# Fitting a helical minibinder to a Knufia EthD domain

How do you hold on to a surface where flexible methionines lie among glutamines, serines and acids? The greasy parts offer packing, but any polar group that gets covered gives up water and needs something in return. That is the problem posed by this site on an EthD domain-containing protein from Knufia.

Target sequence: MPNRLLILGVRKEGMTPAAFKDYYETVHIPLMKKLSGDKFPVSHHRRYSLRTGAPGENVPYDVVAEIVYRDQEHMQAHSALLSSEENQQKVMEDCMNFLDLSKTLNIVVEEDFETLGSTS

Starting binder: MKKKKALAAAIALTAAIIKMVLNYILKNKKNKNIKLSKEFLKRAIKTLKQDIDYAKKYGDKELAKKLKKLLKKAEKALEAVEEEEEEEEEE

Predicted structure:
């Protein structure tokens, strides 16, 4: 059962990569922590692209985020909380402030495999 | 099979995200992001059509029915957004 989500994020039109990162880190994440309480994911990890924002750059995503839940039930509970009548407007307004939702992708991870390298 | 259950869960979560954005688009009478709304709805419709095909292939009639209802809402929303865009261009 899936418990992991990837977000391939595209910044809002007219926003610089620096402003995008600043908003995500200092506004969006604190808001999500506040609204989520004890339903907040086990991890919400952001990996920002180095090559976004310059004219002629062809890296289509500004961030690759990974959200990990304890299990499918935790993922479903968090989704239901954020989409509740109380929260959905706040969540959507905040996302619209820094993301291009028409180009941003949400990928539900079915299977994940890891090969660890040696450190010996 | 575990894969069919996992796929159904992924499709259901994706549909929930689409529904949340769709509800936002429909609630905002002054849609300042007409282009963004149109682009989102076009991609959501494509995704829903693909996921309906998956649900039918694996015999999940209840999921297919839920997705078809959401698809119709998205198609109506796209039609409304396109009419709003045409009116704005005429001004």
């Amino acid at each position: 059962m899936p418990n992991r989500l990837l977000i391939l994020g595209v910044r809002k039109e007219g926003m610089t990569p620096a402003a995008f990162k600043d908003y995500y880190e200092t506004v969006h994440i604190p808001l999500m922590k506040k609204l989520s309480g004890d339903k907040f994911p086990v991890s919400h990890h952001r990996r920002y692209s180095l090559r976004t924002g310059a004219p002629g750059e062809n890296v289509p995503y500004d961030v690759v985020a990974e959200i990990v839940y304890r299990d499918q039930e935790h993922m479903q509970a968090h989704s239901a909380l954020l989409s509740s009548e109380e929260n959905q407007q706040k969540v959507m307004e905040d996302c619209m402030n820094f993301l291009d939702l028409s180009k941003t992708l949400n990928i539900v991870v079915e299977e994940d495999f890891e090969t660890l390298g040696s450190t010996s | 099979m575990k894969k069919k259950k996992a796929l159904a869960a992924a499709i259901a979560l994706t549909a929930a995200i689409i529904k949340m954005v769709l509800n936002y688009i429909l609630k905002n009478k002054k849609n300042k992001n007409i282009k963004l709304s149109k682009e989102f709805l076009k991609r959501a419709i494509k995704t829903l059509k693909q996921d309906i095909d998956y649900a039918k292939k694996y015999g999940d009639k209840e999921l297919a029915k839920k997705l078809k209802k959401l698809l119709k809402k998205a198609e109506k929303a796209l039609e409304a957004v396109e009419e709003e865009e045409e009116e704005e261009e005429e001004e």

The structures and all effects on binding are computed from a model's assessment of the interface, not measured. The 91-residue binder lays helix 1 across the target's helices and strands, with helix 2 beside a target loop. Mutations are always in the binder, and each mutant is built on and compared with the best design so far, the incumbent.

## Helix 1 and the target's helical face

A6K/M20L changes an alanine that grazes target M1 and P2, and a methionine packed against target S83, Q88 and M92. After these mutations, predicted affinity is lower. L20 keeps the same partners and K6 adds only glancing contact with target E110 and E111, so the contacts offer no clear explanation.

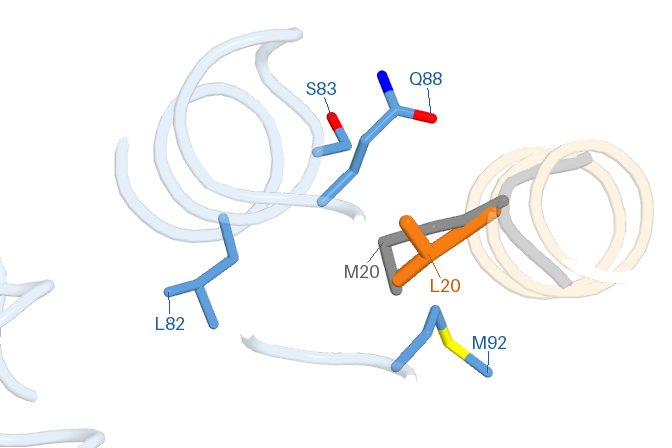
M20L beside target L82, S83, Q88 and M92, with the old side chain gray, the new one orange and target residues blue. Each close-up shows one of several predicted models, with close polar atoms joined by dashes; the text counts only contacts that most of the models share.

In A6Y/N23D/Y24G/N28L, the main contact at stake is Y24, which lies across target Q89, M92, E93 and M96. The other three only brush the target. If these mutations were made, binding would probably be severely compromised. The model cannot place the mutant reliably. Trading a broad ring for glycine, which also weakens helices, is a plausible cause.

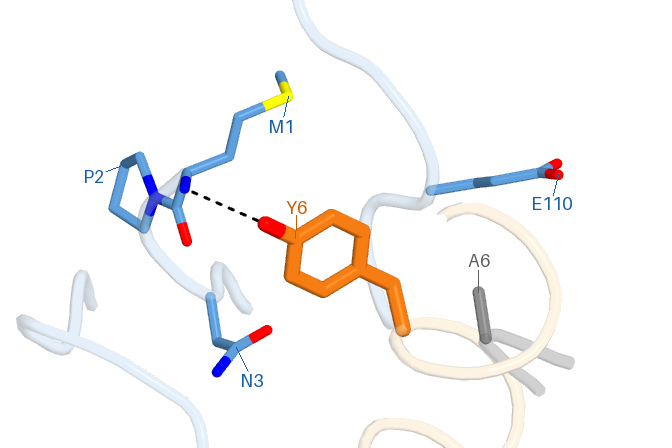
A6Y near target M1, P2, N3 and E110.

L13S/M20I/L36H/E39D replaces M20 along with L13, which rests on target M75 and V108, L36, which rests on target M96 and D100, and E39, which hydrogen-bonds to target S102. The predicted grip is greatly loosened, and no dependable pose emerges. Losing nonpolar packing on both helices at once may be too much.

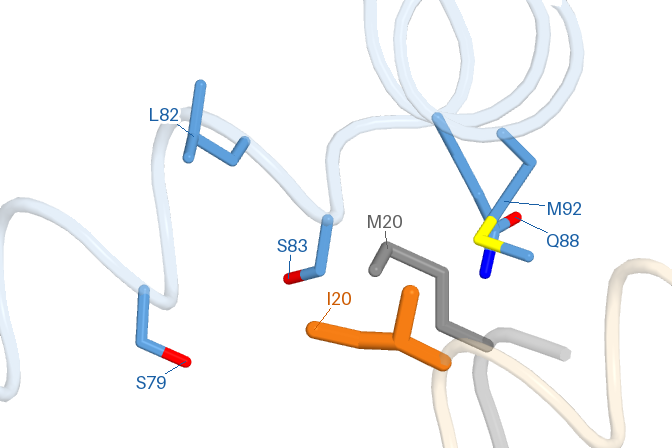
M20I among target S79, L82, S83, Q88 and M92.

K3V/Y24I swaps a lysine that skims target E110 and puts isoleucine in place of the tyrosine over target M92 and M96. Computed affinity falls steeply, with no trustworthy placement. Since K3 makes so little contact, I suspect position 24, where a short, branched side chain may not match the ring's reach.

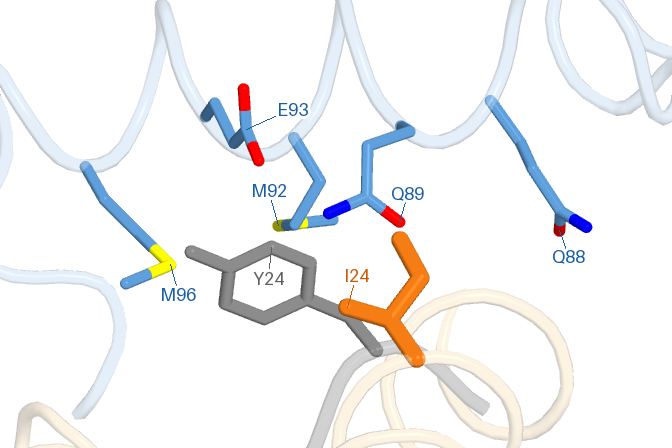
Y24I facing target Q88, Q89, M92, E93 and M96.

## Helix 2, the target loop and the neighboring helix

K38R/F40Y makes two conservative changes in helix 2, where K38 has no lasting target contact and F40 packs against target S102. With both in place, binding would probably be improved, and this mutant becomes the incumbent. R38 still makes no steady contact and Y40 only grazes target L101 and S102, while binder A10 gains packing on target E110. A subtle shift in seating is possible, but the local contacts don't explain the gain.

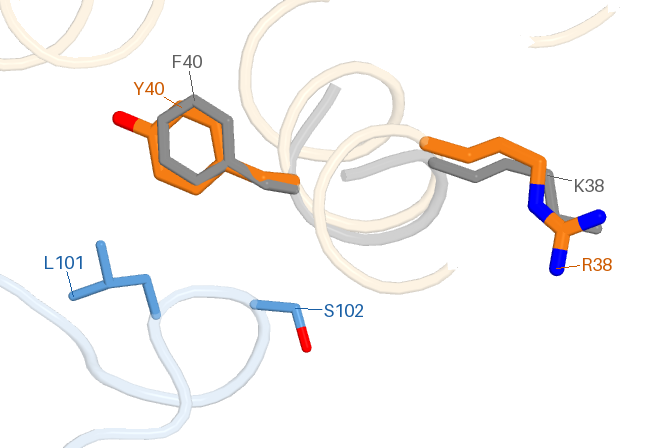
F40Y and K38R, with target L101 and S102.

The binder is next altered by K3L/Y24R, replacing a lysine that now brushes target E111 and the tyrosine spanning target Q89 to M96. Its modelled grip is much looser, and its position is uncertain. Arginine might in principle pair with target E93, but a flexible, charged side chain is probably a poor cover for the methionines.

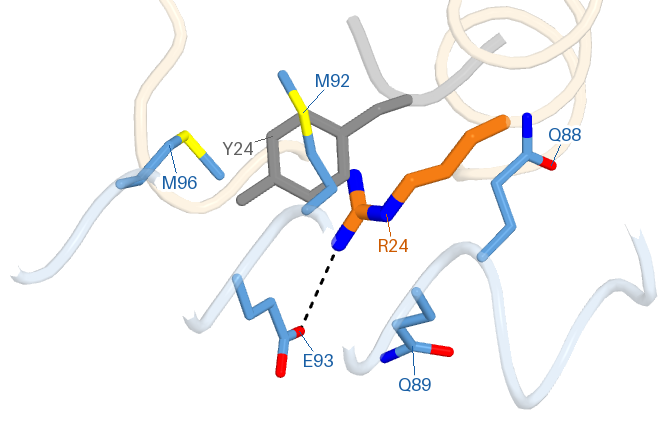
Y24R opposite target Q88, Q89, M92, E93 and M96.

V21K/Y24D puts charges at two helix 1 positions that both press on target M92. Afterward, predicted affinity is far lower and the model finds no convincing pose. Burying charges against methionine is costly, and D24 could also repel target E93.

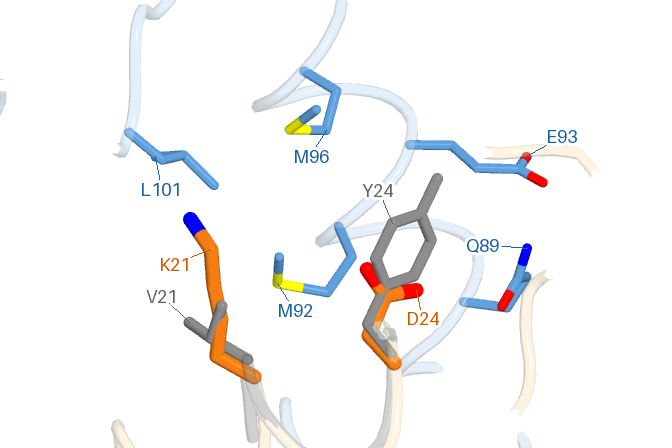
Y24D and V21K, overlaid on the incumbent's pose, with target Q89, M92, E93, M96 and L101.

L7Y/N23M/L36A/E39D removes the leucine packed on target M96 and D100. L7, N23 and E39 make only light contact here, with target E110, Q88 and S102 respectively. Binding would probably suffer badly. Those light contacts persist, but A36 no longer reaches target M96, and binder A10 loses its packing on target E110. Missing bulk at position 36 is the likeliest reason.

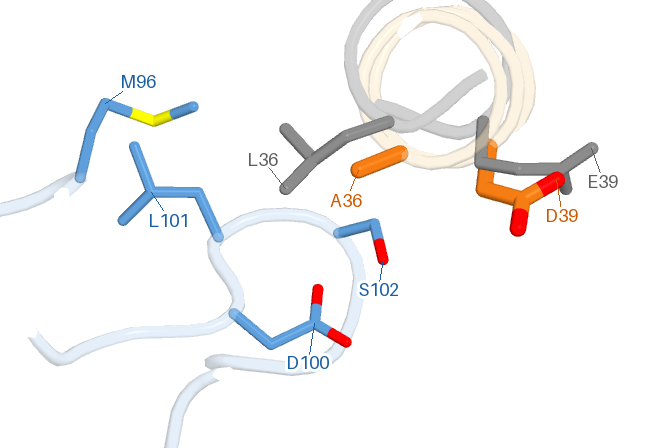
L36A and E39D beside target M96, D100, L101 and S102.

N23D/R43M changes the asparagine skimming target Q88 and an arginine that hydrogen-bonds to the backbone of target L101, S102 and T104 while packing on target L105. The grip is predicted to loosen greatly. D23 still skims target Q88, M43 only brushes the loop, and A10 again loses target E110. Methionine's side chain cannot donate hydrogen bonds to backbone carbonyls, which could explain the drop, though D23 may contribute.

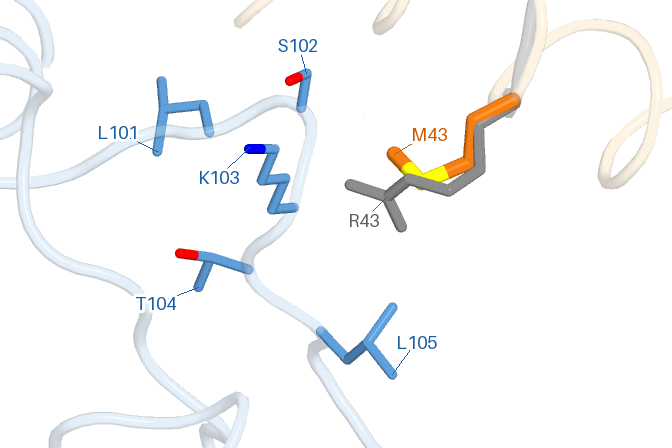
R43M alongside target L101, S102, K103, T104 and L105.

## Around the target's methionines

Y24I/L36F changes two residues that share target M96, the tyrosine from helix 1 and the leucine from helix 2. Modelled affinity is far lower. F36 packs on target M96, L101 and S102, but I24 reaches only target Q89 and M92. Binder V21 loses target M92 and A10 loses target E110. New contacts from binder K5 to target M1 and binder N23 to target Q88 apparently cannot make up for this.

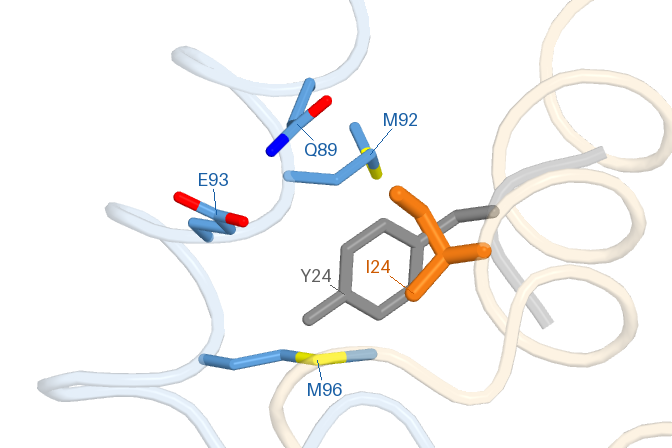
Y24I with target Q89, M92, E93 and M96.

L13E/L36F pairs the same swap over target M96 with an acid in place of the leucine on target M75 and V108. If these mutations were made, binding would probably be about unchanged, so the incumbent stays. E13 keeps the packing and adds a hydrogen bond to target S79, which may offset the cost of covering its charge. F36 sits as before, and binder Y24 loses target E93. Unless E13 is masking a penalty, phenylalanine is tolerated, pointing to Y24I as the previous mutant's problem.

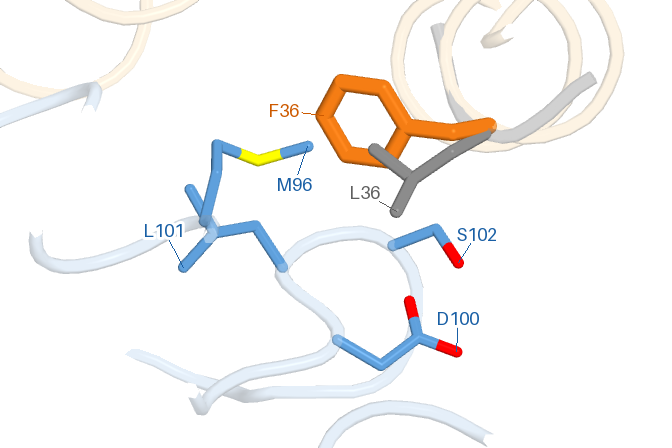
L36F next to target M96, D100, L101 and S102.

N23V/N28V replaces asparagines that lightly touch target Q88 and Q89, the latter from the loop after helix 1. The computed grip is loosened. V23 now packs on target Q88, but V28 makes no steady contact and binder Y24 loses target Q89. Valine is a mediocre helix former and often awkward in turns, so this end of the helix may be disturbed.

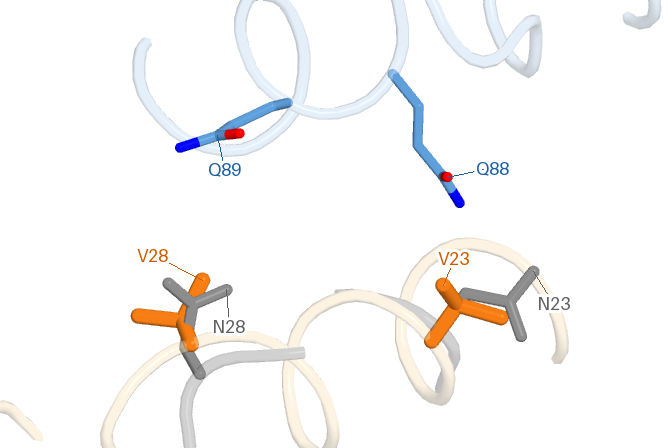
N23V and N28V near target Q88 and Q89.

L13I/M20Y/N23S/L36I changes the leucines at target M75 and M96, the asparagine beside target Q88, and the methionine lying on target S83, Q88, V91 and M92. Predicted affinity is higher, and all four mutations carry into the new incumbent. Y20 packs on target L82, S83, Q88 and M92, hydrogen-bonds to the backbone of L82, and makes a backbone-mediated hydrogen bond with Q88. I13 keeps its partners, S23 stays peripheral, and I36 packs on target M96, L101 and S102, while Y24 gives up M96. A ring with a polar tip suits this mixed surface, although Y20's share of the gain is not isolated.

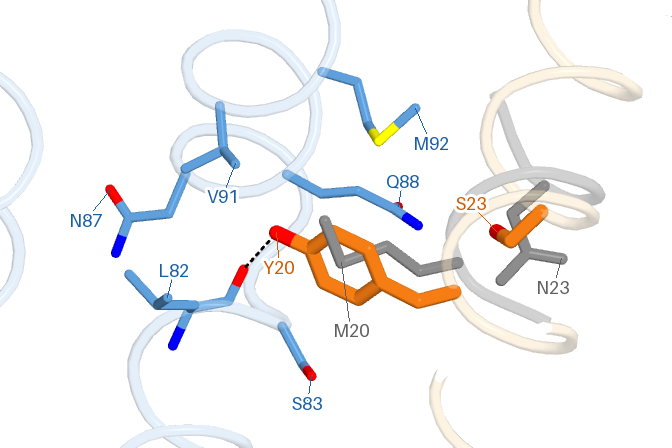
M20Y and N23S among target L82, S83, N87, Q88, V91 and M92.

Y24G/N33M removes the ring now resting on target Q89, M92 and E93, and changes a loop asparagine that packs on target M96. Binding would probably be heavily compromised, and the complex cannot be modelled with confidence. Even with Y20 present, the binder seems to need Y24, though M33 may share the blame.

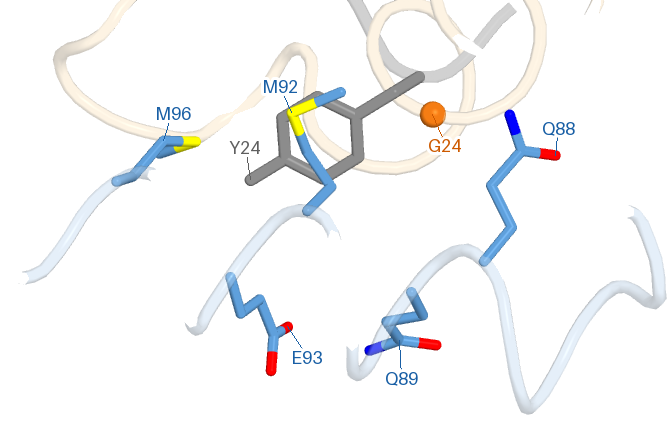
Y24G across from target Q88, Q89, M92, E93 and M96.

## The flanks of the interface

A10V/Y20F/S23A/R43Y alters the alanine on target V108 and E110, the tyrosine bonded to target L82, the serine near target Q88, and the arginine now bonded to the backbone of target S102. The predicted grip is far weaker. F20 packs well but makes no hydrogen bonds, Y43 has no steady contact, and V10 keeps only target V108. A23 still grazes target Q88, and binder E39 gains packing on target S102. Lost hydrogen bonds on both helices are a reasonable explanation.

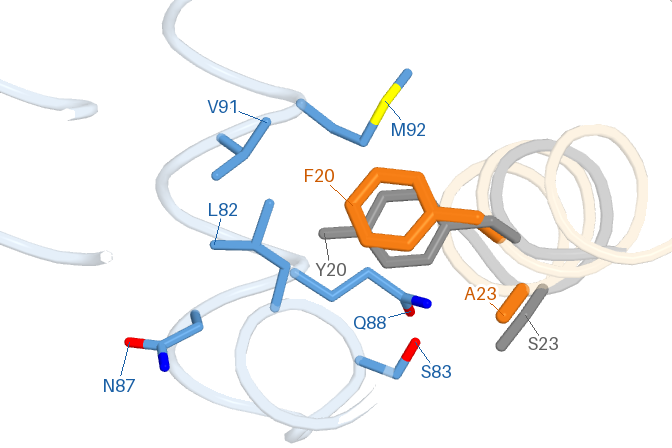
Y20F and S23A with target L82, S83, N87, Q88, V91 and M92.

A6S/A10L/I17V/K27E runs along helix 1. A6 brushes target P2, A10 packs on target V108 and E110, I17 packs on target N106, and K27 skims target E85, Q88 and Q89. Expected affinity drops sharply, with no reliable pose to inspect. L10 may crowd the target strand, V17 may leave a gap, and E27 may repel target E85.

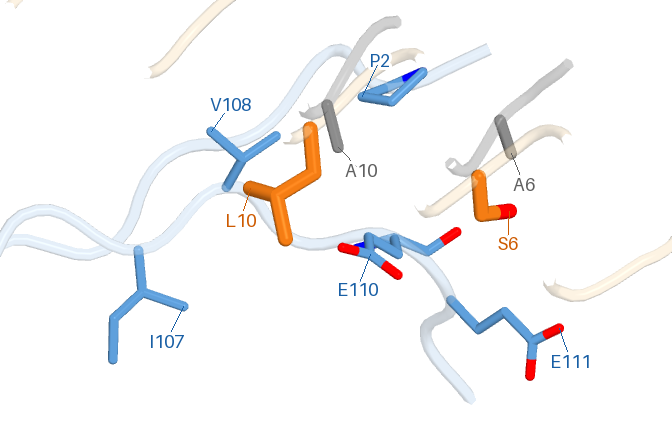
A10L and A6S, overlaid on the incumbent's pose, near target P2, I107, V108, E110 and E111.

N33D/E90G changes the binder's loop residue on target M96 and a helix 3 glutamate with no consistent target contact. Binding would probably be essentially untouched, and the incumbent is kept. D33 packs much as asparagine does, presumably because their shapes are so alike, and G90 remains out of contact.

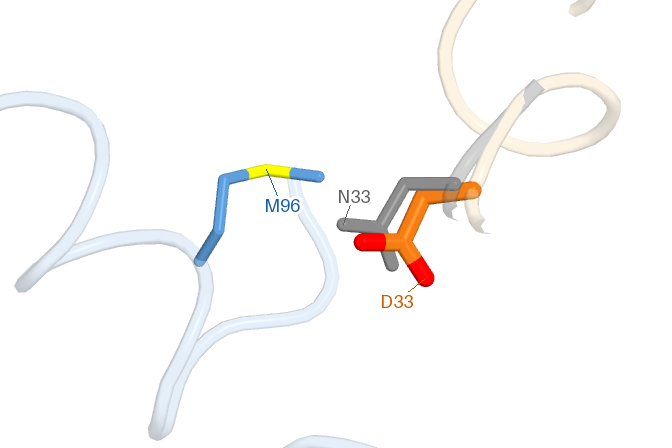
N33D beside target M96.

A9L/Y24I/Y40D/R43F replaces the alanine on target P2, the tyrosine over target M92, and both Y40 and R43, which respectively graze and hydrogen-bond to the target loop at S102. The modelled grip is greatly loosened, and no credible pose remains. The result fits the earlier losses at positions 24 and 43, but cannot be assigned to either.

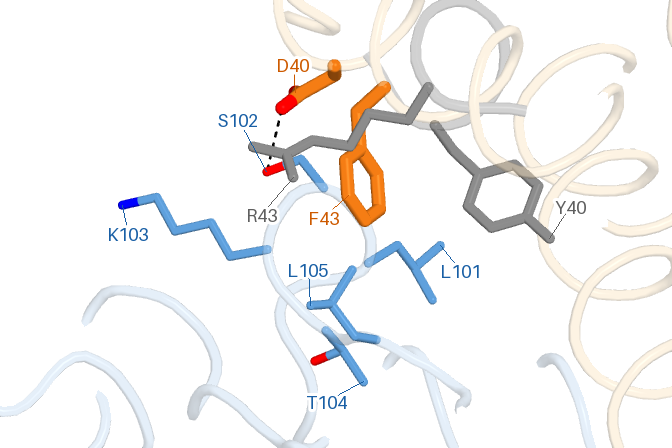
R43F and Y40D by target L101, S102, K103, T104 and L105.

## The interface as a whole

The best design combines K38R/F40Y with L13I/M20Y/N23S/L36I. It is predicted to bind far better than the starting binder, with a confidently modelled interface.

Final binder: MKKKKALAAAIAITAAIIKYVLSYILKNKKNKNIKISREYLKRAIKTLKQDIDYAKKYGDKELAKKLKKLLKKAEKALEAVEEEEEEEEEE

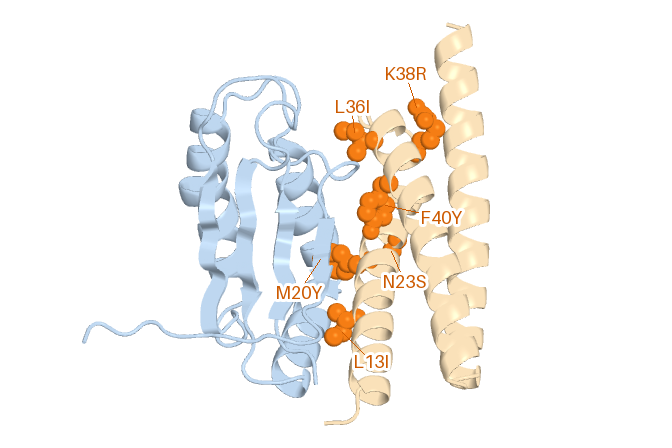
The final complex, with the target pale blue, the binder pale orange and side chains that differ from the start as orange spheres.

Every mutant carries several mutations, so the preferences at single positions are inferences. The predictions favor tyrosines at binder positions 20 and 24, with V21 alongside, covering target M92 and its polar neighbors. Y20 also offers a hydrogen bond to the backbone of target L82. At position 43 they favor arginine, which can hydrogen-bond to the target loop's backbone.

Position 36 appears to need a sizeable hydrophobe against target M96, with isoleucine, leucine and phenylalanine all workable. Position 13 needs enough side chain to pack on target M75 and V108, and even glutamate can serve. The best design also keeps I17 on target N106 and small alanines at 9 and 10, against target P2 and the strand at V108.

The predictions argue most consistently against replacing Y24 or R43, since every mutant that does so fares far worse. More tentatively, they discourage a small or polar residue at 36, a charge at 21, extra bulk at 10, and valines at 23 and 28 together.